# Reading a Helical Minibinder Against a Carboxypeptidase Regulatory-Like Domain

## The target and its site

Our target is a carboxypeptidase regulatory-like domain-containing protein from Planctomycetaceae, and the chain shown may be one domain of it.

Target sequence: MVNRVSMFLAPLALIACGCSRSDLPELGEVSGHVTLDGEPLSNAIVNFTPVGEGRPSTAQTDADGYYSLQYLAGVNGALIGEHVVTVEPVMTEEMDNYDEENPQAGGEPPPQLPDAAWDGSIKKEVTAEGSTIDIELANGG

The site mixes strands, loops and short helical stretches. It has greasy patches at Met91, Met95 and Trp118, and prolines at 50, 56, 89 and 109 to 111. Acidic residues run through it: Glu88, Glu93, Asp96 and Glu100. Arg55 stands out as a positive charge.

The binder is a 76-residue minibinder built from helices.

Starting binder sequence: SYKKRYREIMKRQLKQYLEYIKKGKLTPEEVVEILTDIYGDHKKQYAKFFKRYLDDDDFSPDEKEIIRRIIKKLLQ

Folding the sequences together gives this model.
Amino acid sequence: MVNRVSMFLAPLALIACGCSRSDLPELGEVSGHVTLDGEPLSNAIVNFTPVGEGRPSTAQTDADGYYSLQYLAGVNGALIGEHVVTVEPVMTEEMDNYDEENPQAGGEPPPQLPDAAWDGSIKKEVTAEGSTIDIELANGG
Amino acid sequence: SYKKRYREIMKRQLKQYLEYIKKGKLTPEEVVEILTDIYGDHKKQYAKFFKRYLDDDDFSPDEKEIIRRIIKKLLQ
């Protein structure tokens, strides 16, 4: 009886086709302001996801509600074409600990954003010439 | 609930990045750079949030290993 343990089976490496900066797709620069009920929405994560194929571009809003999308770290813009836009608050530990079913347990409620902020209903077009795209959120509407 | 909603949004975004890593379109290191820019001063807090996904059966063992790498690098 031959007792053989194959210690030499190299794992089949996944072919790593990472995004190379030298192979960047065509991008359009995107910036703008996010408001909630007419007021600047700061500390929010804005995400543009292409309707078709492709990876998203993302940004965080500043104190004035301003954002400028990045496709990769240090690479501004988003893929050309239609995107689904979502907005979510930056979550803190206090917000994550908040239990709306038991508010006496502590924590702080996160900002109340309308369902349109994440249900996929906001669509925006990115063009090669660059775009200023304001995102106006309204509760109740 | 808010807790359930925001945790599901985080999970969905992380799944998107994991799919791009699995397709070879991004590396885990590139994802860490993106998340560092997105989260800013909160990046270490988000690394702690991601730890909950290590016990989530919706992620494969291979995906959980990548999540561990991401968490480790965000905490550095």

In the starting model, helix 1 lies along much of the site. Tyr2 meets Tyr98, Glu100, Pro110 and Gln112, while Tyr20 reaches the Gly54 loop. Helix 3 brings Gln45 and Phe49 to the acidic stretch around Glu93 and Asp96.

Structures and binding effects alike are predictions, made by scoring modelled interfaces, not measurements. Whether any of these designs really binds is unknown.

## The acidic stretch and the Gly54 loop

The first mutant carries two changes, p.Arg5Glu in helix 1 and p.Phe49Arg in helix 3. It is expected to be a weaker binder than the start, which stays the running best. Arg5 forms a salt bridge with the target's Asp115; Glu5 puts a negative charge beside that same acid. Arg49 does gain a salt bridge with Asp96 and hydrogen bonds to the backbone of Met91 and Thr92. The likely cost is the repulsion at Asp115, though the two changes are not separated.

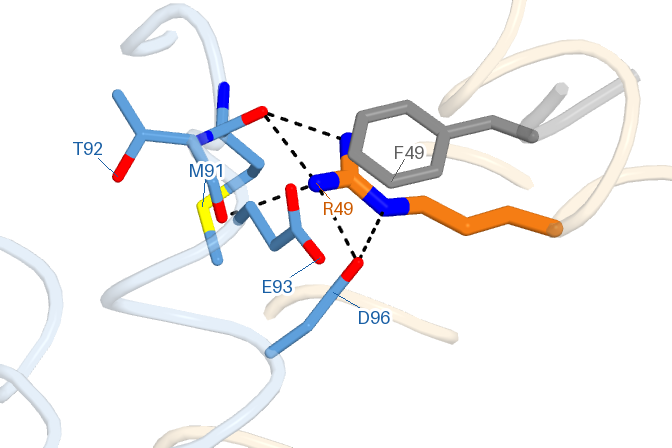
Close-up of p.Phe49Arg with target residues Met91, Thr92, Glu93 and Asp96; old side chain gray, new one orange, target blue. Each close-up shows one of several predicted models, with close polar atoms joined by dashes; some don't hold up in repeat predictions, and the text doesn't count them.

Next come p.Gly24Leu, in the loop after helix 1, and p.Glu30Gln, in helix 2. This mutant is predicted to bind worse, so the start remains the running best. Position 30 has no steady target contact before or after. Leu24 gains packing on Glu53 and Gly54, but the pose shifts, and Tyr20 loses its hydrogen bond to the backbone of Gly54. A greasy side chain probably gains little beside a charged glutamate.

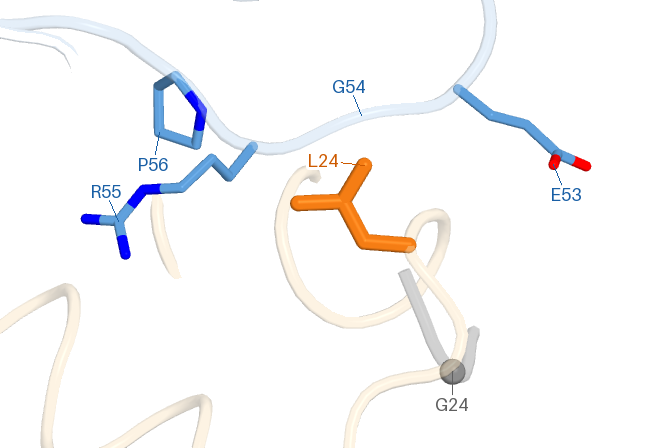
Close-up of p.Gly24Leu, old binder laid onto the new pose, with target residues Glu53, Gly54, Arg55 and Pro56.

## The start of helix 1 and position 45

Now p.Tyr2Ile, near the start of helix 1, joins p.Gln45Phe in helix 3. Predicted affinity increases, and both changes carry forward into a new running best. Ile2 keeps its packing on Glu100 and Pro110 and gains a hydrogen bond from its own backbone to Glu100, while giving up Tyr98 and Gln112. Phe45 spreads from Glu93 to Thr92 and Asp96. The pose also shifts, bringing Arg12 into a salt bridge with Glu88. Ile2 may suit the proline surface, but the pair does not tell us which change helps.

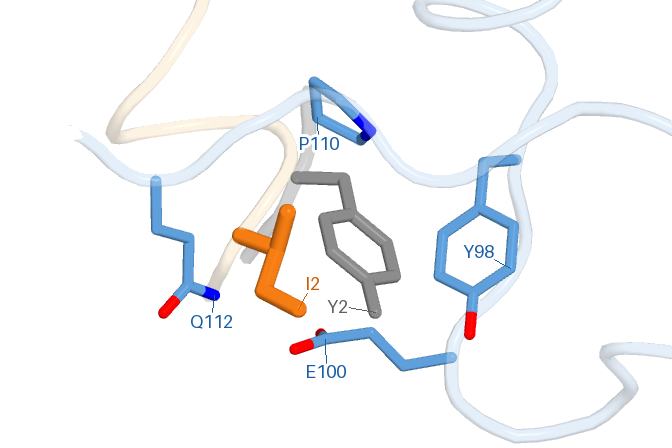
Close-up of p.Tyr2Ile, old binder laid onto the new pose, with target residues Tyr98, Glu100, Pro110 and Gln112.

The following mutant combines p.Glu30Arg in helix 2 with p.Phe45Val in helix 3. It is predicted to be very harmful, and the running best stands. Before the changes, Glu30 pairs with the target's Arg55, and Phe45 packs on Thr92, Glu93 and Asp96. Afterwards the model settles on no trustworthy arrangement, so there are no new contacts to read. Arg30 would set like charges against each other at Arg55, a plausible part of the trouble.

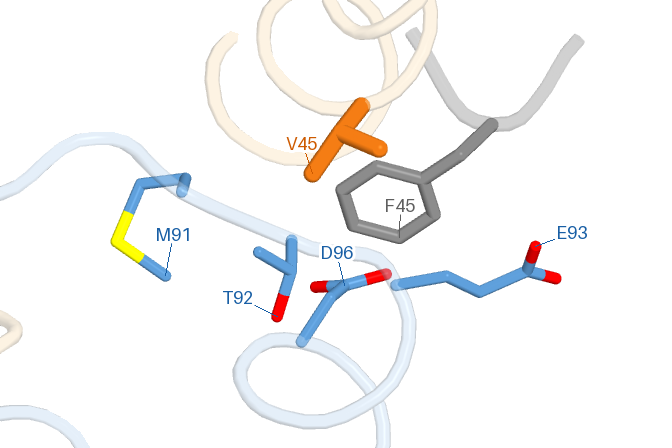
Close-up of p.Phe45Val with target residues Met91, Thr92, Glu93 and Asp96.

Position 45 changes again in p.Phe45Gln, alongside p.Gln13Tyr in the middle of helix 1. The pair is predicted to diminish binding, and neither change is kept. Tyr13 gains packing on Asn47 and Glu88 and a hydrogen bond to Thr86. Gln45 holds on to Thr92 and Glu93 and hydrogen-bonds to Asp96. Yet Ile2 loses Glu100, and Arg12 loses its salt bridge with Glu88. Losing that charge pair may outweigh the local gains.

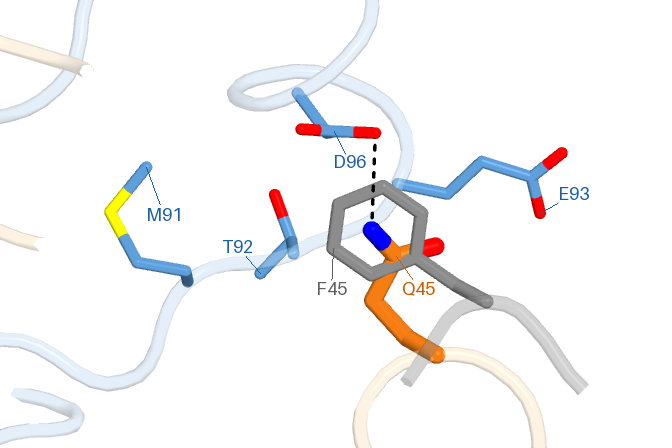
Close-up of p.Phe45Gln with target residues Met91, Thr92, Glu93 and Asp96.

## From the Arg55 loop to Asp96

A single change in the binder's loop, p.Leu26Trp, comes next. This mutant is expected to be a much weaker binder, so Leu26 stays. Leucine packs on both Arg55 and Pro56, whereas the tryptophan touches only Pro56. Nearby, Lys25 loses its hydrogen bond to the backbone of Gly52. The bulk of Trp26 is probably too much for this spot.

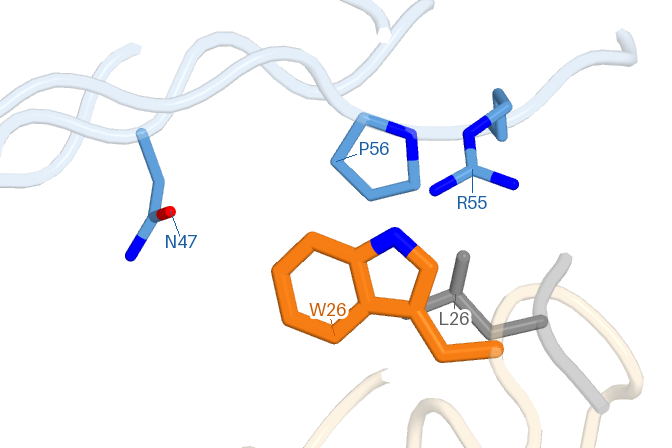
Close-up of p.Leu26Trp with target residues Asn47, Arg55 and Pro56.

At the start of helix 1, p.Lys3Arg swaps one positive side chain for another. The change is predicted to be harmless, with no clear gain or loss, and the running best keeps Lys3. Lysine hydrogen-bonds to the backbone of Asp96; arginine does the same and adds the backbone of Tyr98. Keeping the positive charge may be why so little changes.

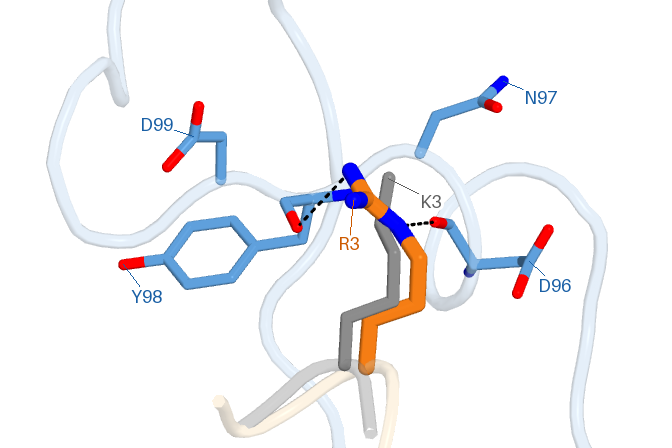
Close-up of p.Lys3Arg with target residues Asp96, Asn97, Tyr98 and Asp99.

Next, p.Tyr17Phe in helix 1 is paired with p.Phe45Met in helix 3. Predicted affinity decreases, and the running best is unchanged. Without its hydroxyl, residue 17 loses the hydrogen bond to Asn47 and any steady contact with the target. Met45 keeps Glu93 but gives up Thr92 and Asp96. The loss of contact at both positions fits the result, without showing which matters more.

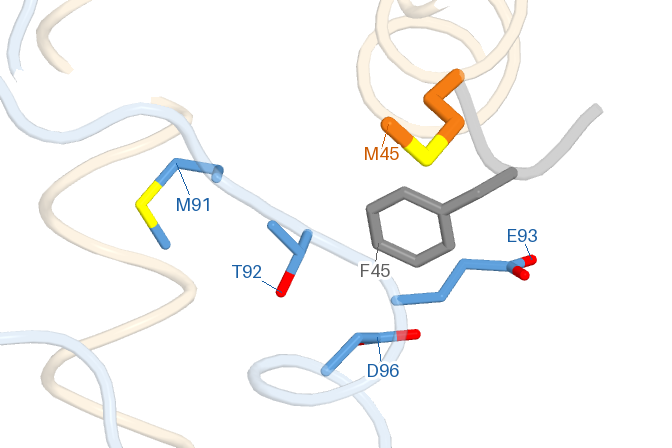
Close-up of p.Phe45Met with target residues Met91, Thr92, Glu93 and Asp96.

Position 45 is then tested alone, with p.Phe45Asn. This mutant is predicted to bind better, and Asn45 joins Ile2 in the running best. The local contacts do not explain it: asparagine only grazes Glu93, where phenylalanine packs on Thr92, Glu93 and Asp96. Elsewhere, Ile2 gains Tyr98 and Pro109, and Ile9 gains Pro89. Tyr17 loses its hydrogen bond to Asn47, so that bond does not look essential. Perhaps a small polar side chain is easier to place beside these acids than a large greasy one.

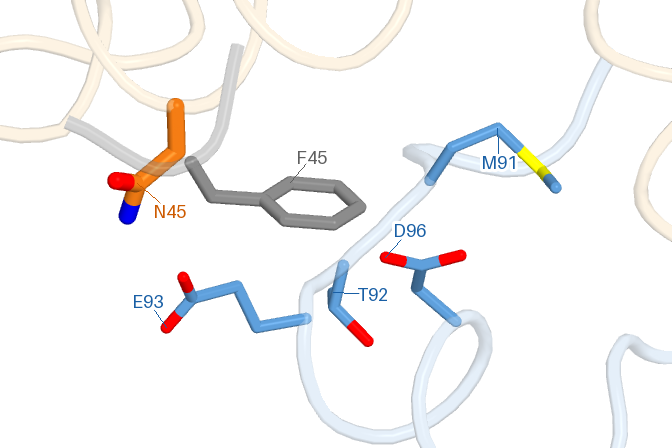
Close-up of p.Phe45Asn with target residues Met91, Thr92, Glu93 and Asp96.

## Along helix 1

Here p.Gln13Asn in helix 1 meets p.Phe49Tyr in helix 3. The mutant is predicted to be harmful, and both changes are dropped. Gln13 packs on Glu88 and hydrogen-bonds to the backbone of Pro89; the shorter Asn13 hydrogen-bonds to Glu88 instead. Tyr49 loses the packing that Phe49 has on Thr92 and Asp96. The pose shifts, and Ile2 comes away from Tyr98, Glu100 and Pro109. The shorter reach of Asn13 may contribute, but the pair leaves this open.

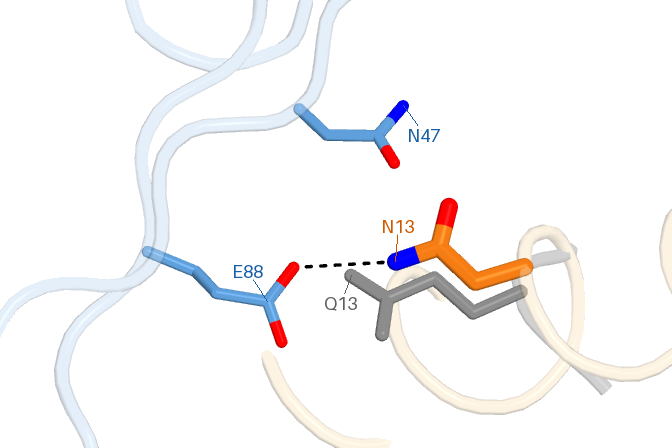
Close-up of p.Gln13Asn, old binder laid onto the new pose, with target residues Asn47 and Glu88.

Two changes near the start of the chain follow: p.Ser1Gly and p.Ile9Pro. Predicted affinity drops sharply, and the running best holds. Ser1 has only a marginal contact with Glu100, and Gly1 has none that lasts. Ile9 packs on Pro89, Met91 and Pro110, while Pro9 just brushes Glu88 and Pro89. Proline fits poorly inside a helix, which probably weighs heavily here.

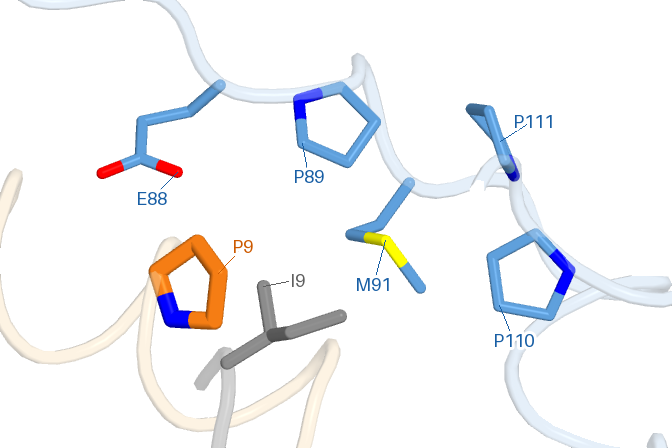
Close-up of p.Ile9Pro with target residues Glu88, Pro89, Met91, Pro110 and Pro111.

The next mutant has one change, p.Ile2Asn. It is predicted to bind much worse, so Ile2 stays. Isoleucine packs on Tyr98, Glu100, Pro109 and Pro110, and its backbone hydrogen-bonds to Glu100. Asn2 gives all of that up for packing on Gln112, and the pose shifts. A polar side chain is likely a poor replacement for a greasy one against this tyrosine and these prolines.

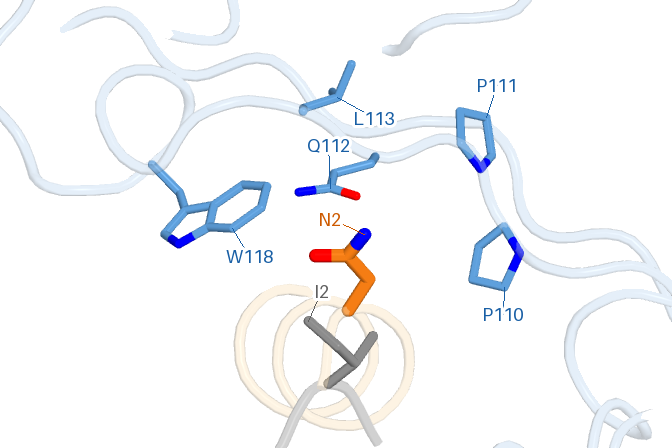
Close-up of p.Ile2Asn, old binder laid onto the new pose, with target residues Pro110, Pro111, Gln112, Leu113 and Trp118.

We then pair p.Ser1Arg with p.Tyr20His, near the two ends of helix 1. Together they are expected to make a far weaker binder, and neither is adopted. Arg1 gains salt bridges with Glu100 and Glu101. His20 keeps Pro56 but loses both the packing and the hydrogen bond Tyr20 has with Thr49. In the shifted pose, Tyr6 also leaves Met95 and Asp96. The smaller ring at position 20 may cover this spot less well.

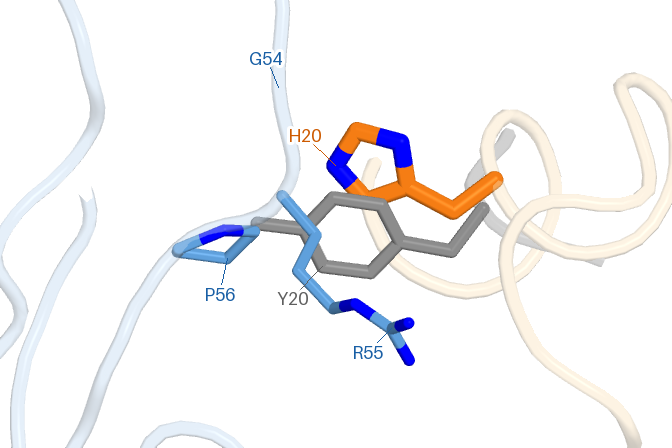
Close-up of p.Tyr20His, old binder laid onto the new pose, with target residues Gly54, Arg55 and Pro56.

## The binder's loop and its neighbours

In the loop, p.Lys25Glu reverses a charge. The change is predicted to diminish binding, and Lys25 is retained. Lysine packs on Thr49 and Gly54, and its side chain hydrogen-bonds to the backbone of Pro50, Gly52 and Gly54. With glutamate, what remains is a hydrogen bond from the binder's own backbone to Arg55. The pose shifts as well. The shorter, oppositely charged side chain probably cannot replace lysine's hold on the loop.

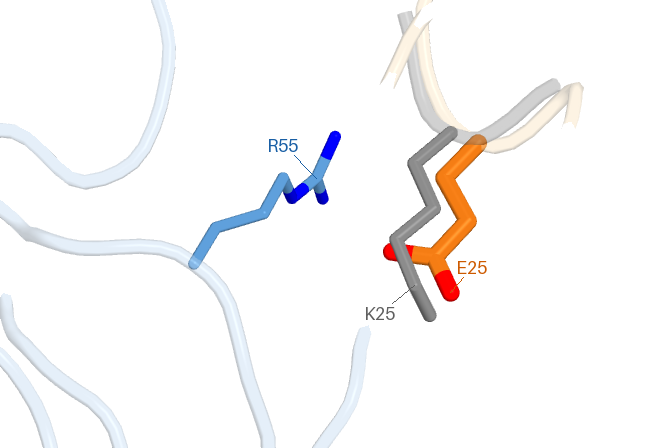
Close-up of p.Lys25Glu, old binder laid onto the new pose, with target residue Arg55.

Another pair follows: p.Arg12Gln in helix 1 and p.Leu26Ala in the loop. This mutant is predicted to bind worse, leaving the running best in place. Arg12 forms a salt bridge with Glu88 and packs on Trp118; Gln12 keeps neither. Ala26 has only a faint contact with Arg55, where Leu26 packs on Arg55 and Pro56. Lost charge and lost bulk both fit the decline, and the pair cannot rank them.

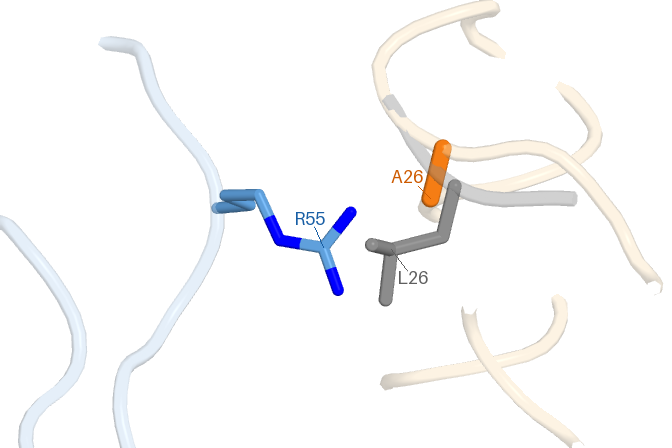
Close-up of p.Leu26Ala, old binder laid onto the new pose, with target residue Arg55.

## Trp118, Asn47 and the middle of helix 1

Position 5 returns, this time alone, as p.Arg5Ile. The mutant is expected to be a weaker binder, so Arg5 remains. In the running best, Arg5 packs on Pro110 and hydrogen-bonds to its backbone and to Gln112. Ile5 packs on Trp118 instead. A greasy side chain cannot make those hydrogen bonds, and its new packing seems not to compensate.

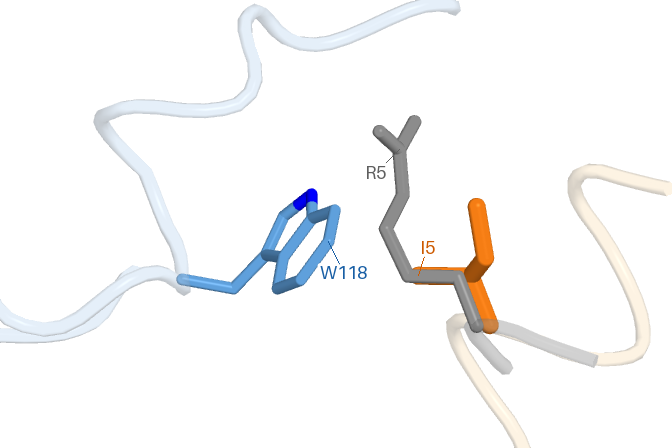
Close-up of p.Arg5Ile, old binder laid onto the new pose, with target residue Trp118.

Now p.Tyr20Trp in helix 1 comes with p.Phe49Gln in helix 3. The pair is predicted to boost binding, and both changes enter the running best. Trp20 keeps the hydrogen bond to Thr49 and the packing on Pro56, and adds packing on Asn47. Gln49 hardly meets Asp96, whereas Phe49 packs on Thr92 and Asp96. The larger aromatic surface at position 20 may help, but neither change is tested alone.

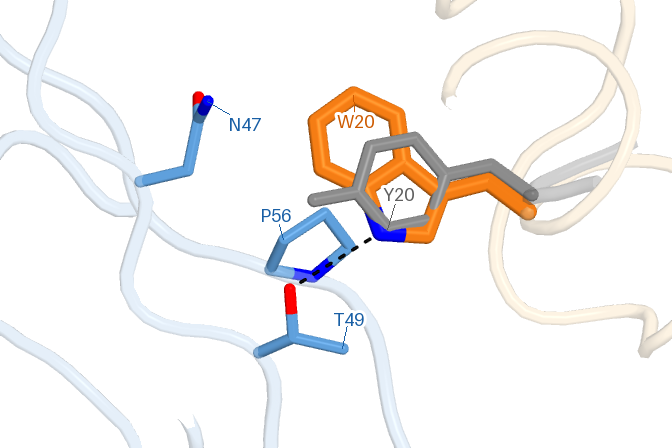
Close-up of p.Tyr20Trp with target residues Asn47, Thr49 and Pro56.

From there, p.Tyr6Val in helix 1 is combined with p.Gln49Glu in helix 3. Predicted affinity decreases strongly, and both are rejected. Tyr6 packs on Met91, Met95 and Asp96; Val6 keeps Met91 and picks up Pro110, but misses the other two. Glu49 has no steady contact. Arg5 and Trp20 also lose hydrogen bonds, to Gln112 and Thr49. Valine's smaller size may explain part of this, as may an added negative charge near Asp96.

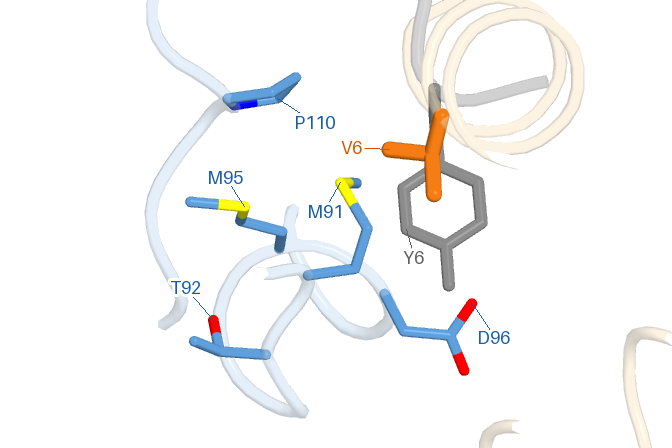
Close-up of p.Tyr6Val with target residues Met91, Thr92, Met95, Asp96 and Pro110.

The next mutant joins p.Gln13Arg in helix 1 to p.Asn45Phe in helix 3. It is predicted to be severely harmful, and the running best survives unchanged. Arg13 gains a salt bridge with Glu88 and packing on Ile45, while Phe45 packs on Met91 and Asp96. However, the pose shifts, and Ile2 loses Tyr98 and Pro109. The new local contacts do not explain the result; the bulkier side chains may simply fit less well.

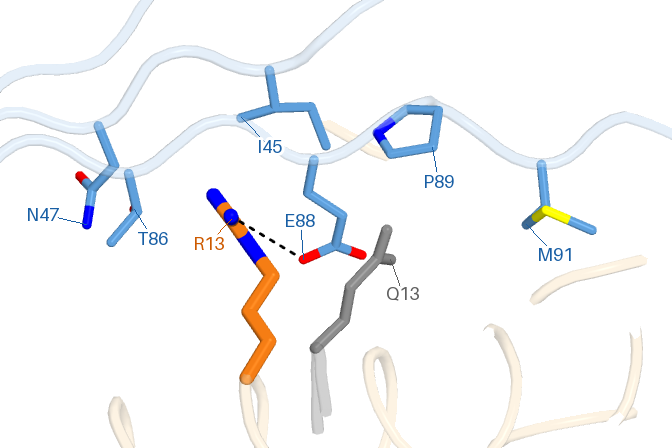
Close-up of p.Gln13Arg with target residues Ile45, Asn47, Thr86, Glu88, Pro89 and Met91.

That closes the series. The overall best carries p.Tyr2Ile, p.Tyr20Trp, p.Gln45Asn and p.Phe49Gln, and is predicted to bind far better than the start.

Final binder sequence: SIKKRYREIMKRQLKQYLEWIKKGKLTPEEVVEILTDIYGDHKKNYAKQFKRYLDDDDFSPDEKEIIRRIIKKLLQ

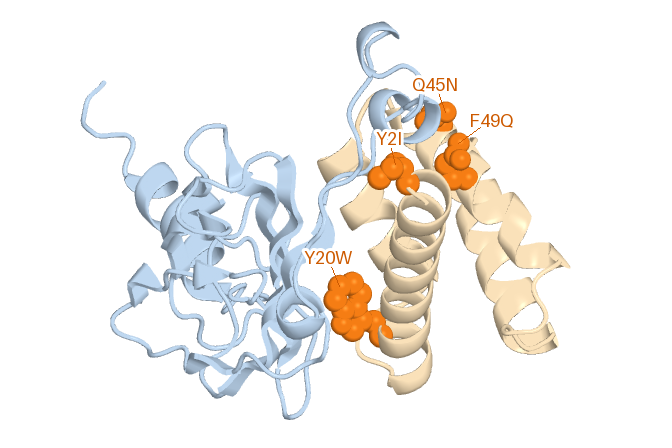
The whole final complex, target pale blue and binder pale orange, with side chains that differ from the start as orange spheres.

## What this target wants from a binder

The predictions favor a helix 1 that carries most of the interface. At position 2 they favor a greasy isoleucine against Tyr98, Pro109 and Pro110, and asparagine does badly there even alone. Position 5 wants arginine: both glutamate and isoleucine come out worse. Tyr6 and Ile9 appear to serve the patch around Met91, though their replacements are tested only in pairs.

Arg12 answers Glu88, and Gln13 has no better replacement among tyrosine, asparagine and arginine, again only in pairs. At position 20, a large aromatic that reaches Thr49 and Pro56 looks best, with tryptophan part of a helpful pair.

In the loop, the predictions favor a lysine at 25 to hold the backbone around Gly52, and a mid-sized leucine at 26. Tryptophan there is much worse, and alanine fares poorly in company. Glu30 suits Arg55, so a positive charge there is best avoided.

Beside Glu93 and Asp96, asparagine at 45 is favored over phenylalanine, and glutamine at 49 is acceptable. Extra negative charge near these acids is a risk, though not one tested alone. The broader lesson is that a new local contact does not guarantee a better prediction: several mutants gain one while the rest of the interface slips.